User: The target is an Rrf2 family protein from Oscillospiraceae, possibly a single domain of it, and the binder is a nanobody.

Target sequence: MFITRETDYALRILRALSDGKRRHLAQVCEQQLVPSSFAYKIIRKLERAGYLEVARGTGGGCTLTADLRTWTLFDLLDAMGEDFRVNACIDPAFECPWRNRYGACPTNSRLCEIQRTINAELQRHTIYQLLFDDSSDAR

Starting nanobody: QVQLVESGGGLVQVGGSLRLSCVVSGSTFGGRRIGWYRQAPGKRREMVADISGAGLTSYAGSVKGRFTISRDNAKKTSYLQMNNVKPEDTGVYYCRLGAQYGYWGQGTQVTVSS

Predicted starting complex, target first:
């Protein structure tokens, strides 16, 4: 699936932290219906990408550090490790037997063009827009 | 369009230093992983260093302690400081923006001479 359950849970966590207040992960997950089995993996991905900070110990919790009004759906998908390539051959490191034998591939060229369109669309939507109904800024 | 432009490559003597730059345009930068890869003639492209959105760095064992990756989010730029270079550091150096789907630069040549 293009946008996975794990990314959907990440959006819920970011929504809960969107007011900038520090919140305990357990409380966020309970309130947002995020299974604990996913929670640490998601938080680690988000923390590594600079979306939130985790403070350990008594009085600890999660605090938003991402710029939700500027950072996009494309950025979040990348942070969560989602693979949104339309085909493996988009990757320059992919060894294609057909191209190795016959040279330039028109299919690859068209798929790269399609991929650029998908990437552009994913970059048009800020995370803030996904979390809140601010459709006047979608364009 | 997203564009990555590497610069700063060239000829450097063994034991010398070189600083590579990668300027990103047409994309958000701050929350994105950016990395440096290199490709020697006849070899696969290999990771050299990367830096996460939060500033966490990782290095290939062959360059650890000699190379330093950094980023300047305001300038949408990543730097690779190469110190104490060795002949095996010769190759084309590419920057890559992103973890799974990545945008690549065109590369900059680094040649280490004795």

How does the starting design sit?

Advisor: All structures and outcomes here are computed, not measured, with each effect drawn from comparing predicted interfaces. Numbering is sequential along each chain, not an antibody scheme.

In CDR1, Thr28 hydrogen-bonds to target Asp75, and Arg32 forms salt bridges with target Asp75 and Asp78. In CDR2, Ser52, Ala54 and Leu56 gather around target Arg48. CDR3 binds target Asp78 through its backbone, rests Tyr101 against target Phe84, Arg85, Ile90 and Gln115, and extends Tyr103 to target Phe74, Asn119 and Gln123. This design is our initial reference.

User: What do Ser52 to Met and Gly53 to Ile do to complex formation?

Advisor: It is predicted to be strongly disfavoured, so the reference stays. Ser52 originally hydrogen-bonds to the backbone of target Arg48, with Gly53 close by. The mutant has no reliable placement. Two bulky side chains may crowd this turn, but their effects cannot be separated.

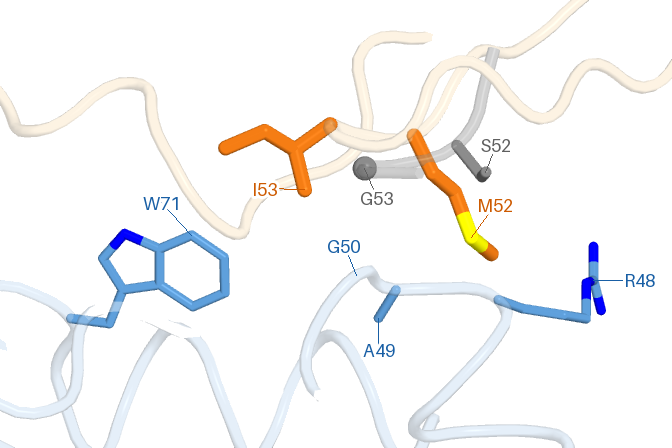
Gly53 to Ile and Ser52 to Met near target Arg48, Ala49, Gly50 and Trp71, with old side chains gray, new ones orange and target residues blue. Each close-up shows one of several predicted models, with close polar atoms joined by dashes; only those that persist from model to model count as bonds in the text.

User: Does Thr28 to Tyr tighten or loosen the complex?

Advisor: It loosens the modelled complex greatly and is dropped. Threonine hydrogen-bonds to target Asp75, whereas the tyrosine design settles into no trustworthy position. The ring is probably too large to preserve that close polar contact.

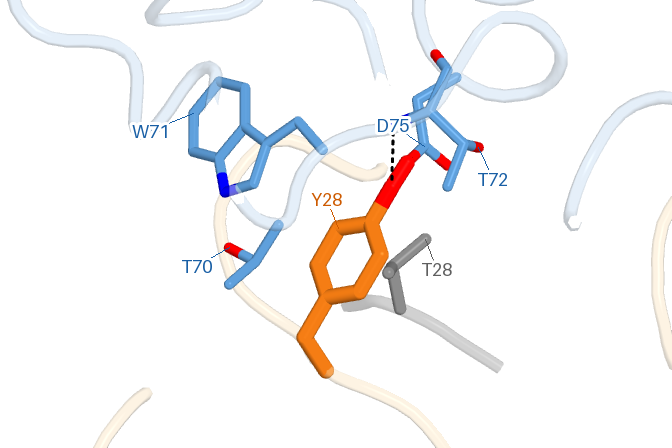
Thr28 to Tyr beside target Thr70, Trp71, Thr72 and Asp75.

User: Would Arg32 to Leu, Ala99 to Leu and Gln100 to Arg strengthen the grip?

Advisor: Yes, predicted binding strengthens, and this becomes the reference. Leu32 gives up the salt bridges but lies against target Phe74, Asp75 and Asp78. Leu99 keeps the backbone bond to target Asp78. Arg100 trades its own bond there for one to the backbone of target Gly81, and lies along Glu82 and Asp83, an acidic stretch that may suit its charge. Binder Ser27 also gains a bond to target Gln123. This comparison cannot credit any single mutation.

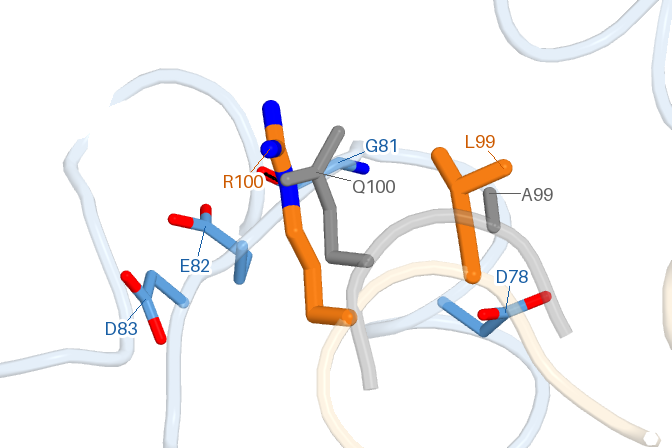
Gln100 to Arg and Ala99 to Leu near target Asp78, Gly81, Glu82 and Asp83.

User: What does Gly30 to Ile mean for target engagement?

Advisor: Predicted engagement is weaker, so Gly30 stays. Glycine only grazes target Trp71, while isoleucine packs against it. Elsewhere, binder Tyr101 gains a backbone bond to target Asn119, and binder Tyr103 loses its packing there. The contacts do not clearly explain the decline, though the loop may need glycine's flexibility.

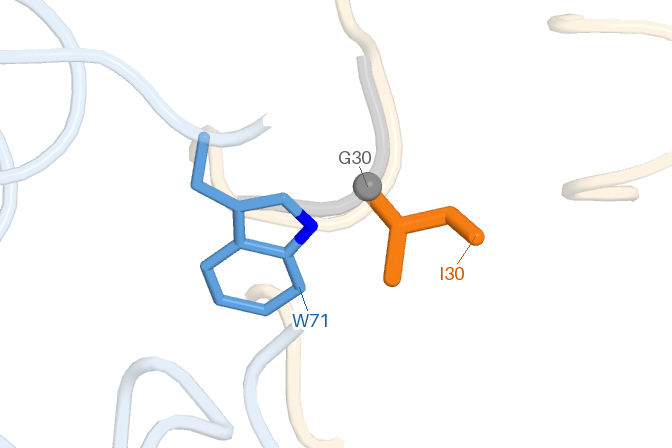
Gly30 to Ile beside target Trp71.

User: Do Gly31 to Pro and Ile34 to Val improve recognition?

Advisor: Yes, predicted recognition improves, and both join the reference. Gly31 hardly reaches target Tyr51, Trp71 and Asp75, but proline sits against all three, although binder Ser27 loses its bond. Position 34 has no lasting target contact either way. Proline plausibly fills an aromatic niche and stiffens the loop, but an indirect effect of valine remains possible.

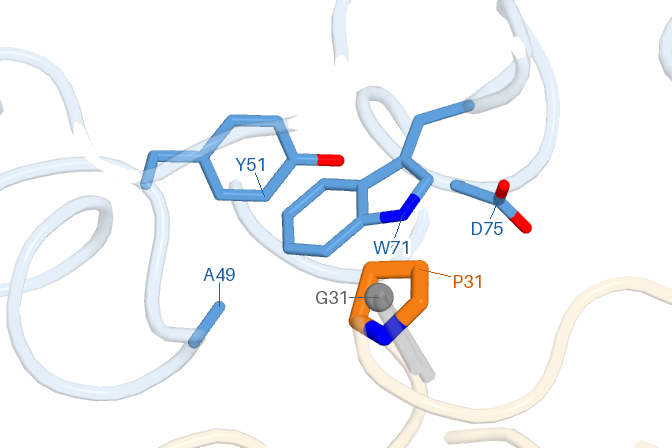
Gly31 to Pro among target Ala49, Tyr51, Trp71 and Asp75.

User: How do Pro31 to Leu, Arg33 to Glu and Tyr101 to Ile affect complex formation?

Advisor: It is predicted to be heavily disfavoured, and none is kept. Leu31 touches target Gly50, Tyr51 and Trp71 but no longer Asp75. Glu33, replacing an arginine with little contact, forms a salt bridge with target Arg48, as does binder Asp50. Ile101 still meets target Phe84 and Arg85 and adds Gln115, while binder Tyr103 loses packing on target Gln123. Losing the proline or the aromatic ring may outweigh the new salt bridges.

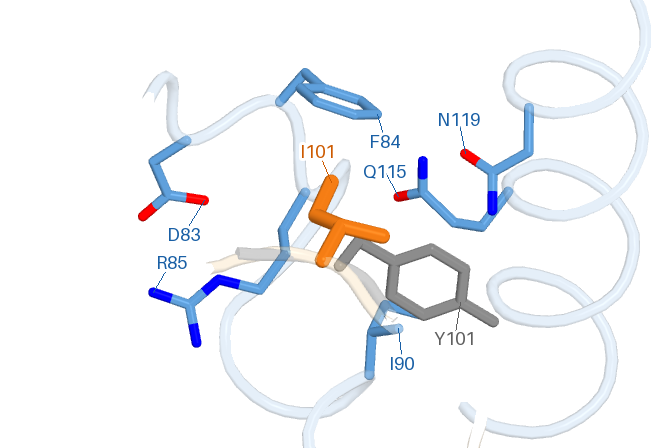
Tyr101 to Ile near target Phe84, Arg85, Ile90 and Gln115.

User: Do Leu99 to Asn and Tyr103 to Asn tighten or loosen the complex?

Advisor: They loosen it in the model, so the reference stands. Asn99 retains the backbone bond to target Asp78. Tyr103 lies against target Phe74, Asn119 and Gln123 and hydrogen-bonds to the last, while asparagine only brushes Phe74 and Gln123. That lost reach is the likelier cause.

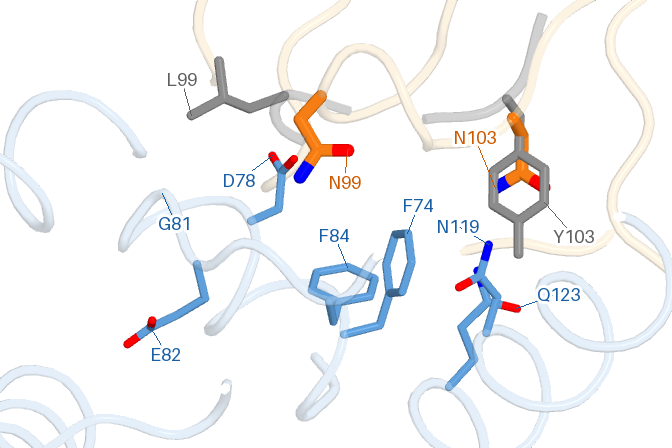
Tyr103 to Asn and Leu99 to Asn near target Phe74, Asp78, Asn119 and Gln123.

User: Would Leu99 to Ala strengthen the grip?

Advisor: No, predicted binding stays roughly where it is, and Leu99 remains. Both residues bond to target Asp78 through the backbone. This reversal suggests that the earlier triple mutation owes its gain mainly to Leu32, Arg100 or both.

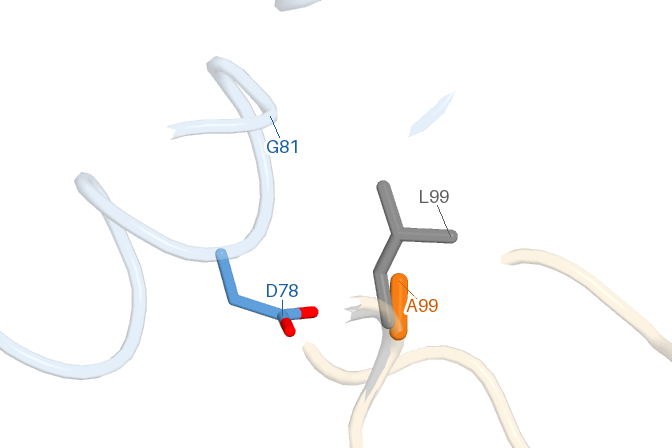
Leu99 to Ala beside target Asp78 and Gly81.

User: What happens to engagement with Leu99 to Val?

Advisor: Little change is predicted, so we keep leucine. Valine preserves the backbone bond and adds packing against target Asp78, which apparently counts for little.

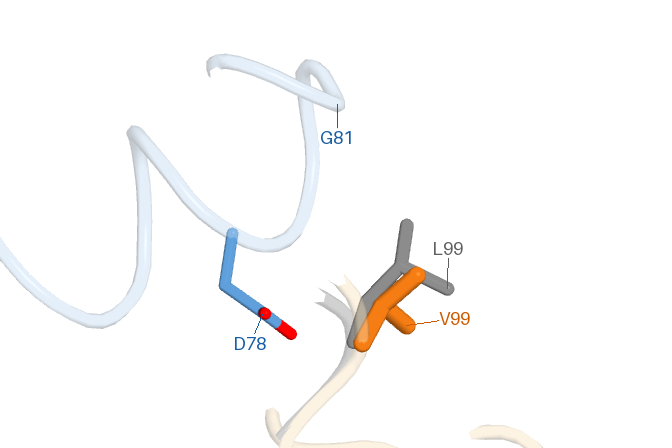
Leu99 to Val beside target Asp78 and Gly81.

User: Do Ala54 to Ser, Arg96 to Tyr and Arg100 to Thr improve recognition?

Advisor: No, predicted recognition worsens, and all three are dropped. Ser54 adds a hydrogen bond to the backbone of target Arg48, and binder Ser27 regains its bond to target Gln123. However, Tyr96 loses arginine's salt bridge with target Asp91. Thr100 bonds to that aspartate but leaves target Gly81 and Asp83. Removing two positive charges near acidic residues may be the cost.

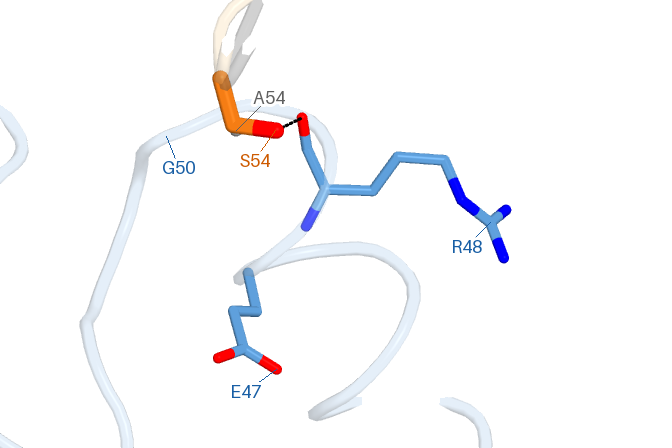
Ala54 to Ser beside target Glu47, Arg48 and Gly50.

User: What does Tyr103 to Val do to complex formation?

Advisor: It is predicted to be strongly disfavoured, so Tyr103 stays. Valine holds none of tyrosine's contacts with target Phe74, Asn119 and Gln123. This single mutation supports the inference that the site needs a long aromatic side chain with a polar tip.

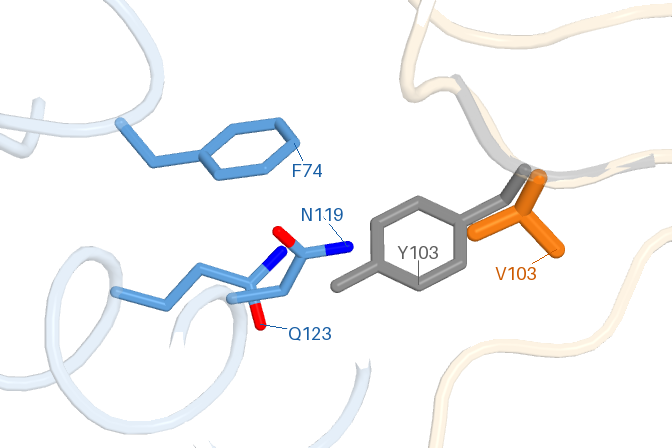
Tyr103 to Val near target Phe74, Asn119 and Gln123.

User: Does Leu99 to Ile tighten or loosen the complex?

Advisor: Neither; the modelled complex is about as stable, and the reference stands. The backbone bond to target Asp78 survives the change in branching.

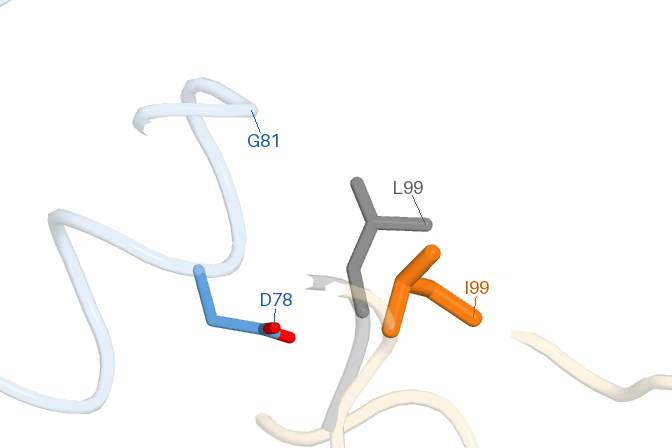
Leu99 to Ile beside target Asp78 and Gly81.

User: Would Leu99 to His strengthen the grip?

Advisor: No, expected binding is much the same, so leucine remains. Even a polar ring leaves the bond to target Asp78 intact, suggesting that this position works through its backbone.

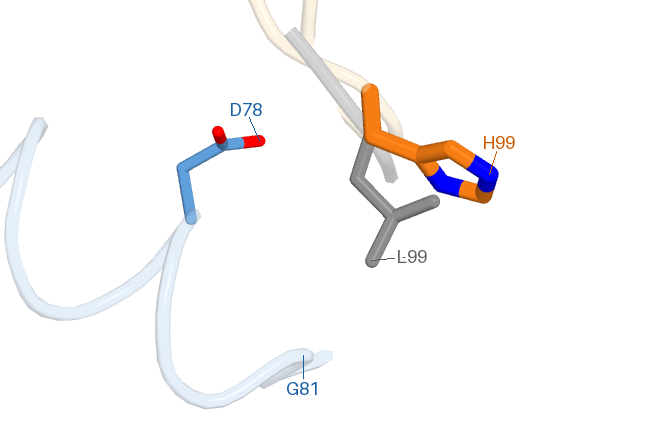
Leu99 to His beside target Asp78 and Gly81.

User: How does Thr28 to Asn affect engagement?

Advisor: Predicted engagement is stronger, making this the reference. Asparagine gives up threonine's packing on target Trp71, keeps the hydrogen bond to Asp75 and adds one to the backbone of Thr70. Binder Arg44 and Tyr103 lose some packing elsewhere. The compact amide seems able to bridge two partners where tyrosine probably cannot fit.

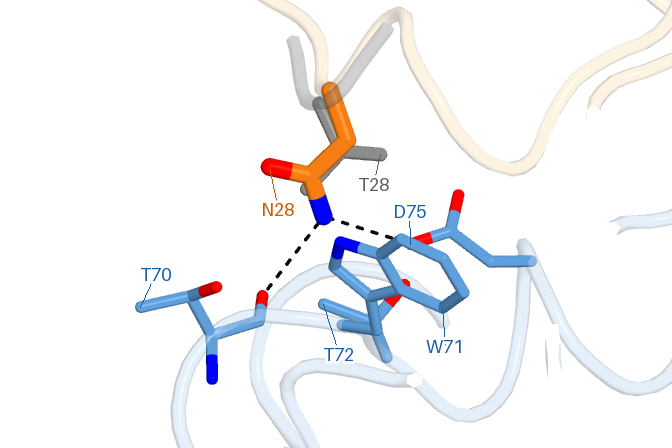
Thr28 to Asn beside target Thr70, Trp71, Thr72 and Asp75.

User: Do Gly30 to Leu, Ser52 to Gly and Gly98 to Glu improve recognition?

Advisor: No, predicted recognition is far worse, and none is kept. In the reference, Gly30 skims target Ala49 and Trp71, Ser52 bonds to the backbone of target Arg48, and Gly98 lies near target Asp78. The mutant cannot be placed reliably. Bulk at 30, the missing hydroxyl at 52 or charge repulsion at 98 could each contribute.

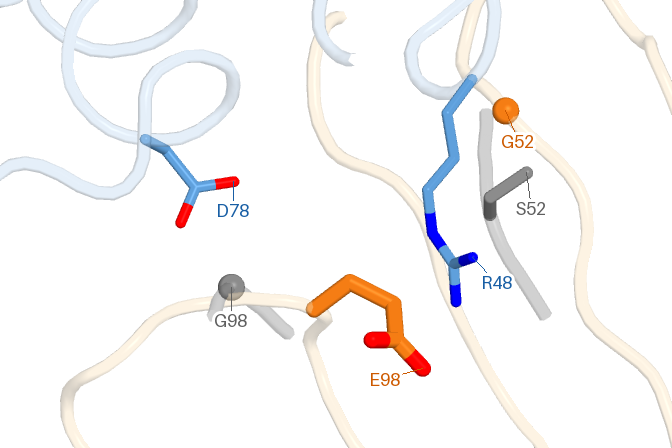
Gly98 to Glu and Ser52 to Gly near target Arg48 and Asp78.

User: How do Pro31 to Val and Ala54 to Gly affect complex formation?

Advisor: It is predicted to be greatly disfavoured, so the reference stands. Pro31 nestles against target Tyr51, Trp71 and Asp75, while Ala54 packs against and bonds to target Arg48. The mutant has no dependable arrangement, perhaps because both loops become more flexible.

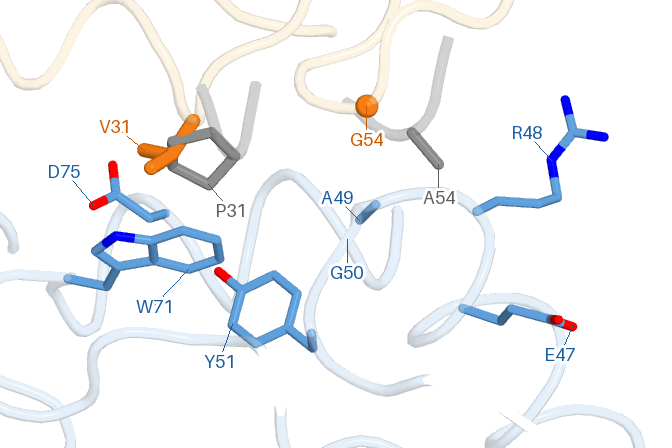
Pro31 to Val and Ala54 to Gly near target Arg48, Tyr51, Trp71 and Asp75.

User: Which design is best overall?

Advisor: It combines Thr28 to Asn, Gly31 to Pro, Arg32 to Leu, Ile34 to Val, Ala99 to Leu and Gln100 to Arg. It is predicted to bind far better than the start, with a confidently modelled interface.

Final nanobody: QVQLVESGGGLVQVGGSLRLSCVVSGSNFGPLRVGWYRQAPGKRREMVADISGAGLTSYAGSVKGRFTISRDNAKKTSYLQMNNVKPEDTGVYYCRLGLRYGYWGQGTQVTVSS

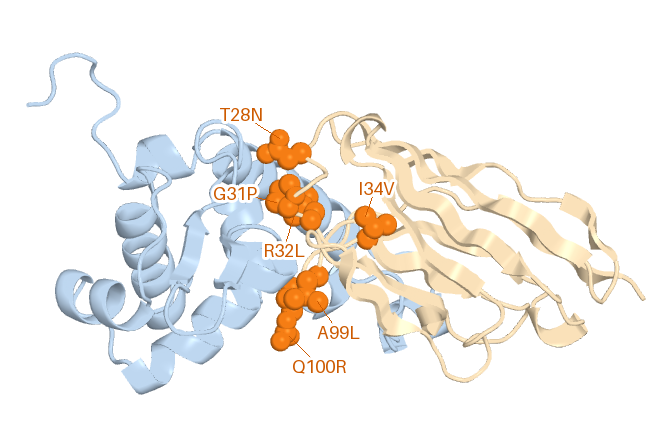
The whole final complex, with the target pale blue, the binder pale orange and side chains that differ from the start as orange spheres.

User: What does this target want from a binder?

Advisor: The predictions favour a snug CDR1, with Asn28 bridging target Thr70 and Asp75, Pro31 against target Tyr51 and Trp71, and Leu32 against target Phe74. In CDR2, they favour small residues at 52 to 54, including serine's hydroxyl, that bond to the backbone of target Arg48.

In CDR3, the clearest requirement is Tyr103, spanning target Phe74, Asn119 and Gln123. The favoured design also has Tyr101 against target Phe84 and Arg85, and Arg100 along target Glu82 and Asp83, while position 99 tolerates varied side chains. Support for positions 31, 32, 52 to 54, 100 and 101 comes only from combined mutations.

The predictions argue against bulk at 28 or 30 and against shortening Tyr103, and they caution against crowding CDR2 or removing the CDR3 arginines.